# Designing a minibinder against phosphinothricin N-acetyltransferase

Target, phosphinothricin N-acetyltransferase: MEIISFGEEQFPEIAEIYRQGLETGNATFETSVPNWEHWDKSKLKHSRFAAVIDNTVVGWAALSGVSDRCVYGGVAEVSIYISNDHKGKGIGKALMSKLIEESEIHGIWTLQSGMFPENETTIALHRRAGFRIIGHREKIGKLGDTWRDTVIMERRSKTIGLN

Starting binder: SRPMTPEEYEKFAENQIDHMEWALRKAEAYAGKSPRKSELYRQVAELAKEMAEAFKAMVPDEEIERMYEETMAKLDEIARELEALN

In silico complex, binder last:
Amino acid sequence: MEIISFGEEQFPEIAEIYRQGLETGNATFETSVPNWEHWDKSKLKHSRFAAVIDNTVVGWAALSGVSDRCVYGGVAEVSIYISNDHKGKGIGKALMSKLIEESEIHGIWTLQSGMFPENETTIALHRRAGFRIIGHREKIGKLGDTWRDTVIMERRSKTIGLN
Amino acid sequence: SRPMTPEEYEKFAENQIDHMEWALRKAEAYAGKSPRKSELYRQVAELAKEMAEAFKAMVPDEEIERMYEETMAKLDEIARELEALN
Repeated sequence: MEIISFGEEQFPEIAEIYRQGLETGNATFETSVPNWEHWDKSKLKHSRFAAVIDNTVVGWAALSGVSDRCVYGGVAEVSIYISNDHKGKGIGKALMSKLIEESEIHGIWTLQSGMFPENETTIALHRRAGFRIIGHREKIGKLGDTWRDTVIMERRSKTIGLN
Repeated sequence: SRPMTPEEYEKFAENQIDHMEWALRKAEAYAGKSPRKSELYRQVAELAKEMAEAFKAMVPDEEIERMYEETMAKLDEIARELEALN
């Protein structure tokens, strides 16, 4: 397994994995896969990683801002998606480790992630990476006709952000 | 979007100083182990210092954005070289 930085060339494979996540109903409130221009604008320009096995993209991770001025603020939100055919192979762990390391080089001291509580696999992945649950949001939004809760998790770097 | 306030400039300068201090600690940790990694982290610290100085001087938003984008590109290059040294 190899972790690479990705761009527009890999986006068709990135988008297919994103689509698989949407189909689970337990990954995101989004209902459609964005095009490259929309996706690219919504993500930080750095810390964009794809996991590759046998020349095939099998997972990806990226960061986005959490507020209007987050660019200078050192806090980012994690997106991480694994191909359905490759779950349980340590791909999420590898992507998360790379994302954490890269984020620190770019001056990020806090990573946040929101997920549905039903997504126990993603919660466990984040816990193993050092995230903690900081909140539970009751029925914060609808997916289809169902009001869904979300859990907010956060990882504070122990090395950036003062003494 | 509105202009940054003086308080925002000060906060973002402090963030960059924290990043600089982190990078200097990383550089020191590698000084006796990997001279090249140590030097790369010193470059991270210098980039953070330059950004801190720009925020402290209240450089206009548009120029700050340009400088920040250039800094992130240089940090990407440093990150690739650090990875290659593993």

All structures and binding effects here are computed, not measured, and may be mistaken.

## The target's Thr159 loop and Glu102 helix

Briefly, what do binder swaps P3A and R25S do to binding?

Prediction: They impair it greatly. Binder Pro3 only grazes target Arg69, while Arg25, on the binder's first helix, hydrogen-bonds to the backbone of target Thr159. Serine may be too short for that bond, but the mutant cannot be placed reliably, and neither swap is tested alone. The starting design remains the current lead.

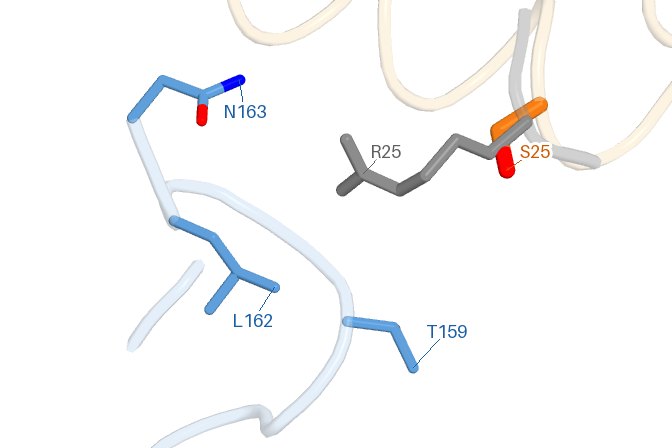
R25S near target Thr159, Leu162 and Asn163, with the old side chain gray, the new one orange and target residues blue. Throughout, dashed lines are the polar contacts of just the one model drawn; the text counts only contacts that most of the models share.

Is a mutant with Y68H, D76S, R80K and E83D likely to gain or lose affinity?

Prediction: Likely to gain. On the binder's third helix, His68 keeps tyrosine's contacts with target Val71 and Tyr72, and Asp83 preserves the salt bridge to target Lys98. Lys80 gives up arginine's bridge to target Glu102. Ser76 adds a backbone hydrogen bond with target His106 and removes a negative charge beside Glu102, plausibly easing repulsion. All four swaps enter the current lead.

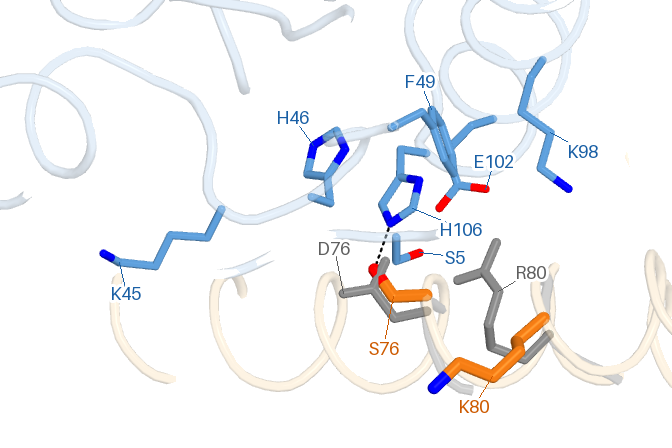
D76S and R80K near target Lys98, Glu102 and His106.

What happens to binding in the E21N, K80R mutant?

Prediction: It likely goes up. Binder Asn21 loses glutamate's hydrogen bond to target Asn163, though binder Arg25 now rests against that residue. The restored Arg80 bridges to target Glu102 and hydrogen-bonds to target Ser5, where lysine made no lasting contact. Arginine's broad, charged tip may explain the gain, and both swaps are kept.

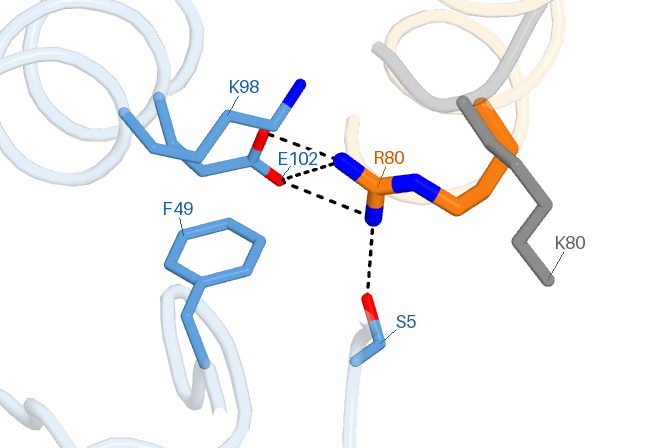
K80R near target Ser5, Phe49, Lys98 and Glu102.

## Around target Gly161 and Ile105

How is binding affected by D18G and K33E?

Prediction: Very negatively. Binder Asp18 lies against target Gly161, and glycine loses that contact, while binder loop position 33 has no stable contact either way. Binder His19 also loses its hydrogen bond to the backbone of target Glu104. Glycine may loosen the first helix. The current lead stands.

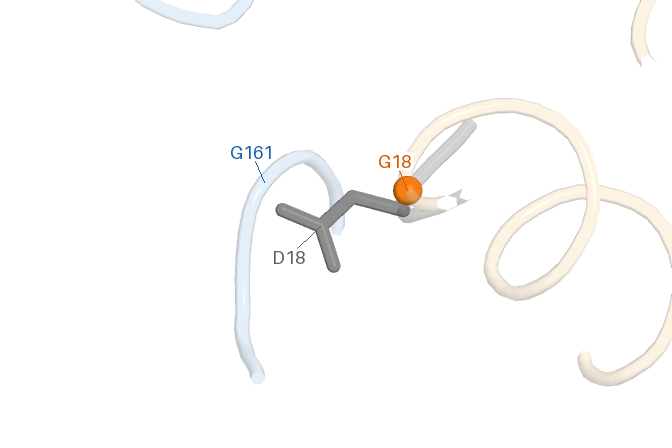
D18G beside target Gly161.

Suppose D61Q and L75I are introduced. What happens to binding?

Prediction: Binding increases. On the binder's third helix, Gln61 gives up a salt bridge to target Arg69, but branched Ile75 touches both target Ile105 and His106, where leucine met only His106. Binder Asp18 also gains hydrogen bonds to the backbone of target Gly161 and Leu162. These gains may outweigh the lost bridge. This mutant becomes the current lead.

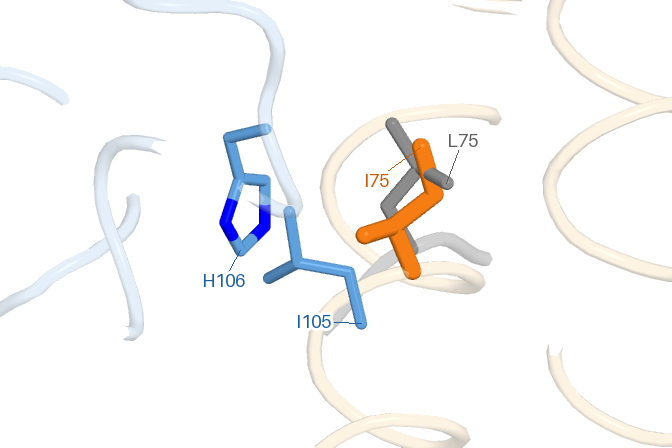
L75I beside target Ile105 and His106.

How do R25E, A79G, L82E and D83E affect the thermodynamic favourability of binding?

Prediction: It drops sharply, and no dependable complex emerges. Glutamate cannot donate the hydrogen bond that binder Arg25 gives target Thr159. Binder Ala79 and, faintly, Leu82 touch target Ile105, which probably suits neither glycine nor a charge. Binder Glu83 retains the charge that pairs with target Lys98. The causes cannot be separated, and nothing is kept.

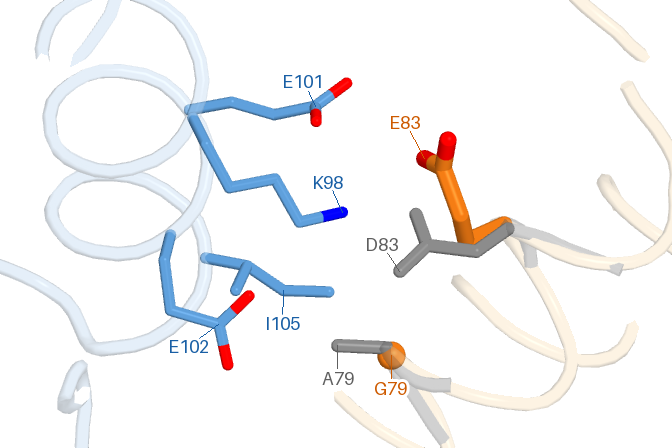
D83E and A79G, laid onto the current lead's pose, near target Lys98, Glu101, Glu102 and Ile105.

In short, what do D18S and H19V do to binding?

Prediction: They impair it severely, leaving the binder's position uncertain. In the current lead, Asp18 hydrogen-bonds along the target's tail, from Gly161 to Asn163. Binder His19 bonds to the backbone of target Ile105 and nestles against His106, Gly107 and Ile160. Serine is shorter and valine's side chain cannot hydrogen-bond, so both grips may suffer. The pair is dropped.

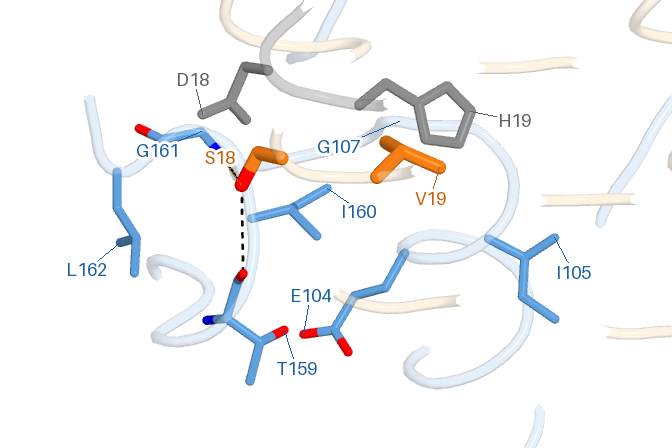
D18S and H19V near target Ile105, Gly107, Ile160 and Gly161.

## Target Arg69, Tyr72 and the His106 region

Should the F55D, M72S mutant gain or lose affinity?

Prediction: It is likely to lose some. Phe55, on the binder's second helix, leans on target Tyr72, and aspartate loses that contact. Binder Met72 lies across target His46 and His106, which serine scarcely reaches. Binder Arg2 also lets go of target Arg69. Lost nonpolar surface is a plausible cause, and the current lead stays.

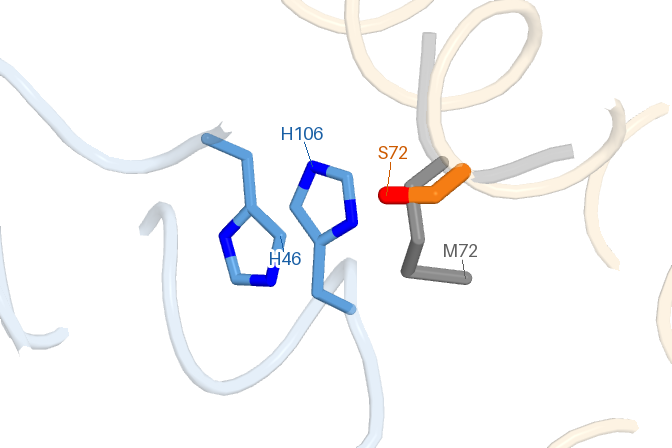
M72S near target His46 and His106.

What becomes of binding with E8R, W22L, A79I and R80H?

Prediction: It likely falls a long way, with no trustworthy placement. The swaps remove the charges that pair binder Glu8 with target Arg69 and binder Arg80 with target Glu102. Binder Trp22 spans target Glu104, Ile105, Thr159 and Ile160 and hydrogen-bonds to Thr159, which leucine's side chain cannot do. Binder Ile79 might crowd Ile105. Any could contribute, and none is kept.

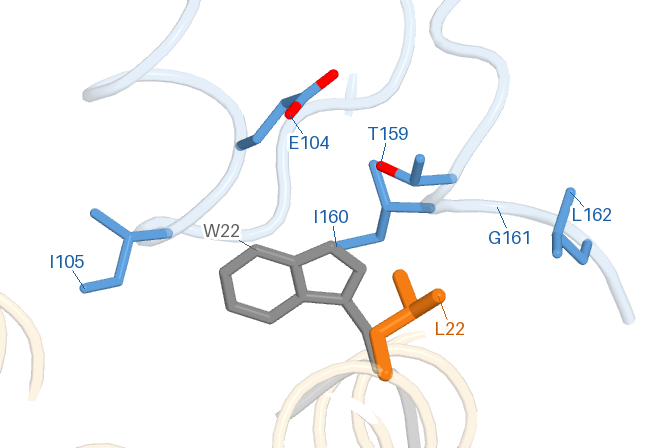
W22L, laid onto the current lead's pose, near target Glu104, Ile105, Thr159 and Ile160.

How does binding respond to R2G and P3Q?

Prediction: It hardly changes. In the binder's opening loop, Gly2 keeps the backbone hydrogen bond with target Arg69, shedding both arginine's packing and its like charge, which may offset each other. Binder Gln3 loses proline's backbone bond and just brushes Arg69. The current lead is retained.

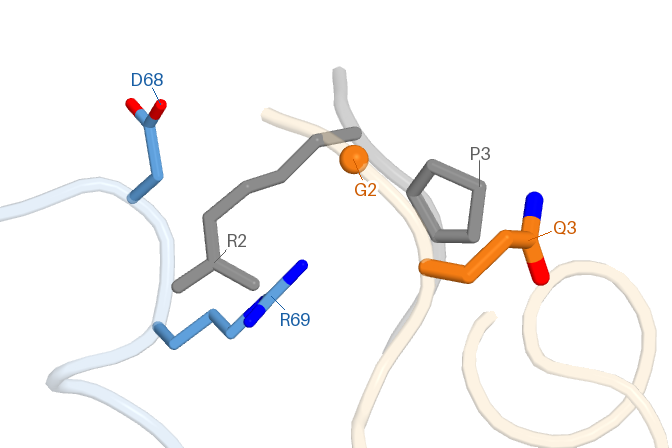
R2G and P3Q near target Asp68 and Arg69.

Say R2T, M4Y, H19E and S76N go in. What happens to binding?

Prediction: Binding decreases steeply, and the complex cannot be modelled with confidence. In the current lead, Arg2 and Met4 touch target Arg69, Met4 also meets target Tyr72, and Ser76 bonds to target His106. Bulkier residues at 4 and 76 may fit poorly, and glutamate cannot donate a hydrogen bond to the target backbone as binder His19 can. All four are set aside.

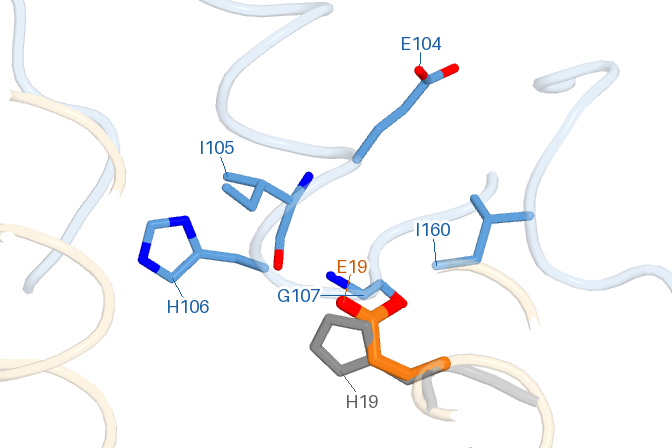
H19E, laid onto the current lead's pose, near target Ile105, His106, Gly107 and Ile160.

How is the favourability of binding affected by R2N and M72I?

Prediction: It goes far down. Binder Asn2 leaves target Arg69, and binder Ile72 meets target Lys45 and His46 but loses His106. Binder Glu8 loses its bridge to Arg69, and Phe12 parts from target Arg69 and Tyr72. Methionine's flexible length may be what reaches both histidines, though the wider losses have no clear source. The current lead holds.

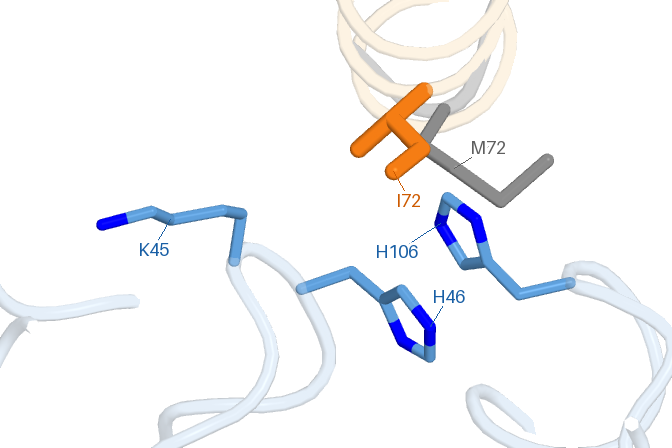
M72I near target Lys45, His46 and His106.

## The target's tail and Gly107 loop

Briefly, what is the effect of D18L and E65I on binding?

Prediction: They impair it greatly. Binder Leu18 still touches target Gly161 and Asn163 but makes none of aspartate's hydrogen bonds, suggesting that the tail prefers a polar partner. Binder Ile65 loses a marginal contact with target Tyr72, and binder Arg2 releases target Arg69. Neither swap is kept.

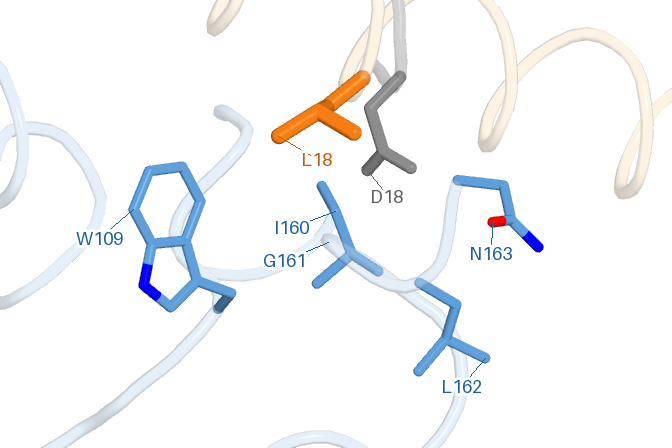
D18L near target Gly161, Leu162 and Asn163.

Is affinity likely to rise or fall with N15Q and H19N?

Prediction: Likely to fall substantially, with no reliable binding arrangement. Binder Asn15 hydrogen-bonds to the backbone of target Tyr72 and rests on target Trp109. Both replacements are polar, but glutamine is longer and asparagine lacks the ring of binder His19, so exact geometry may matter. The current lead is unchanged.

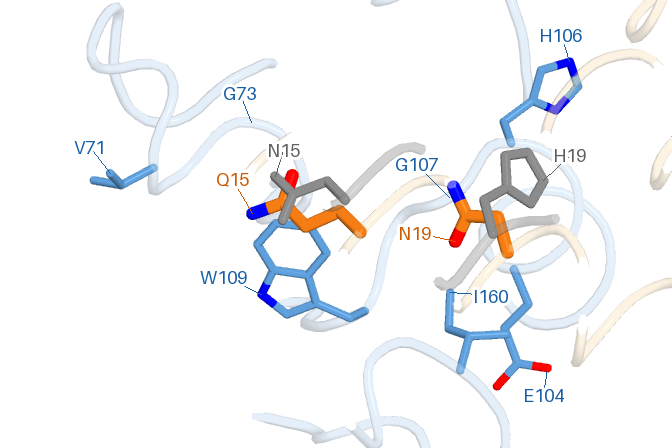
H19N and N15Q near target Val71, His106, Gly107 and Trp109.

What happens to binding in the W22F, I75L, S76D, D83R mutant?

Prediction: It likely drops a great deal. The binder shifts, and its Phe22 loses tryptophan's hydrogen bond to target Thr159. Positions 22 and 75 both lose target Ile105. Binder Asp76 returns a negative charge beside target Glu102, while Arg83 trades the bridge to target Lys98 for one to Glu102 and touches target Phe49. Those new contacts apparently cannot compensate, and the mutant is discarded.

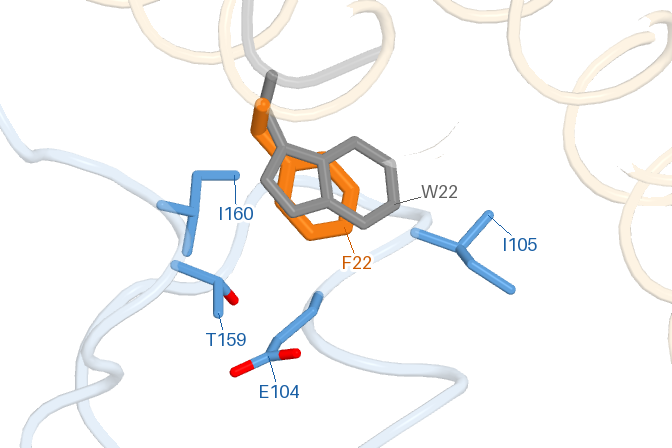
W22F near target Glu104, Ile105, Thr159 and Ile160.

How is binding affected by N15F and H19L?

Prediction: Strongly for the worse. Binder Phe15 touches target Val71 and Trp109, and binder Leu19 retains only target Ile160. Both lose their hydrogen bonds to the target's backbone, for which nonpolar contact seems a poor substitute. The current lead stays.

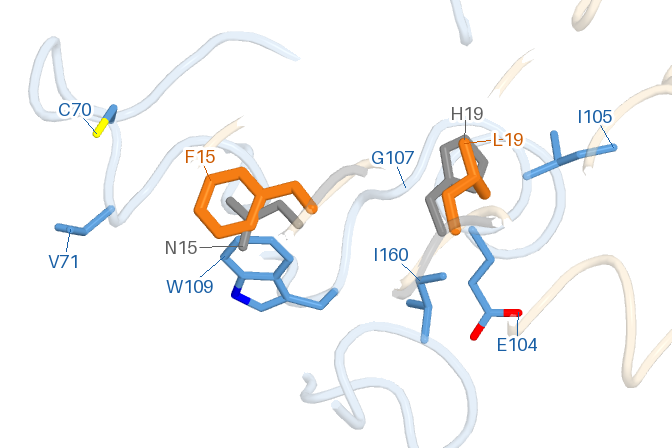
H19L and N15F near target Val71, Gly107, Trp109 and Ile160.

## The whole interface

The best design carries E21N, D61Q, Y68H, L75I, D76S and E83D, with Arg80 restored. It is confidently placed and predicted to bind far better than the start.

Final binder: SRPMTPEEYEKFAENQIDHMNWALRKAEAYAGKSPRKSELYRQVAELAKEMAEAFKAMVPQEEIERMHEETMAKISEIARELDALN

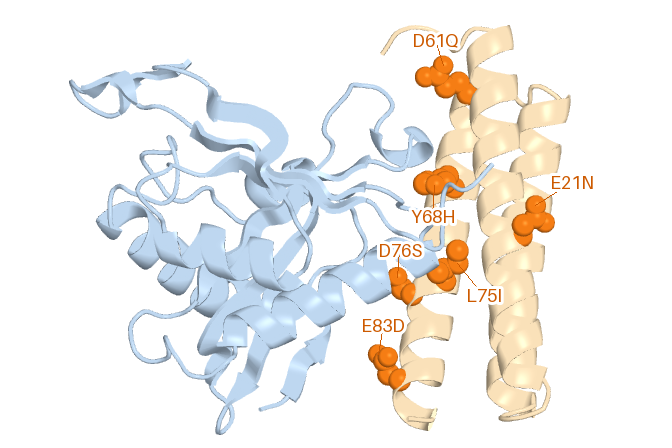
The final complex, with the target pale blue, the binder pale orange and side chains that differ from the start as orange spheres.

Because swaps come in groups, each position's role is an inference. On the binder's first helix, the predictions favor side chains that hydrogen-bond to exposed target backbone: Asn15, Asp18, His19 and Arg25. They also favor Trp22, which covers target Ile105 and Ile160 while bonding to Thr159.

Nonpolar contact is favored from binder Met4, Phe12 and Phe55 around target Tyr72, from Met72 across target His46 and His106, and from Ile75 and Ala79 at target Ile105. The preferred designs have a small, neutral Ser76, and pair binder Glu8, Arg80 and Asp83 with target Arg69, Glu102 and Lys98, respectively.

The predictions argue against replacing the first helix's hydrogen-bonding residues, even with similar ones, shrinking binder Trp22 or Met72, or placing an acid at binder position 76 beside target Glu102.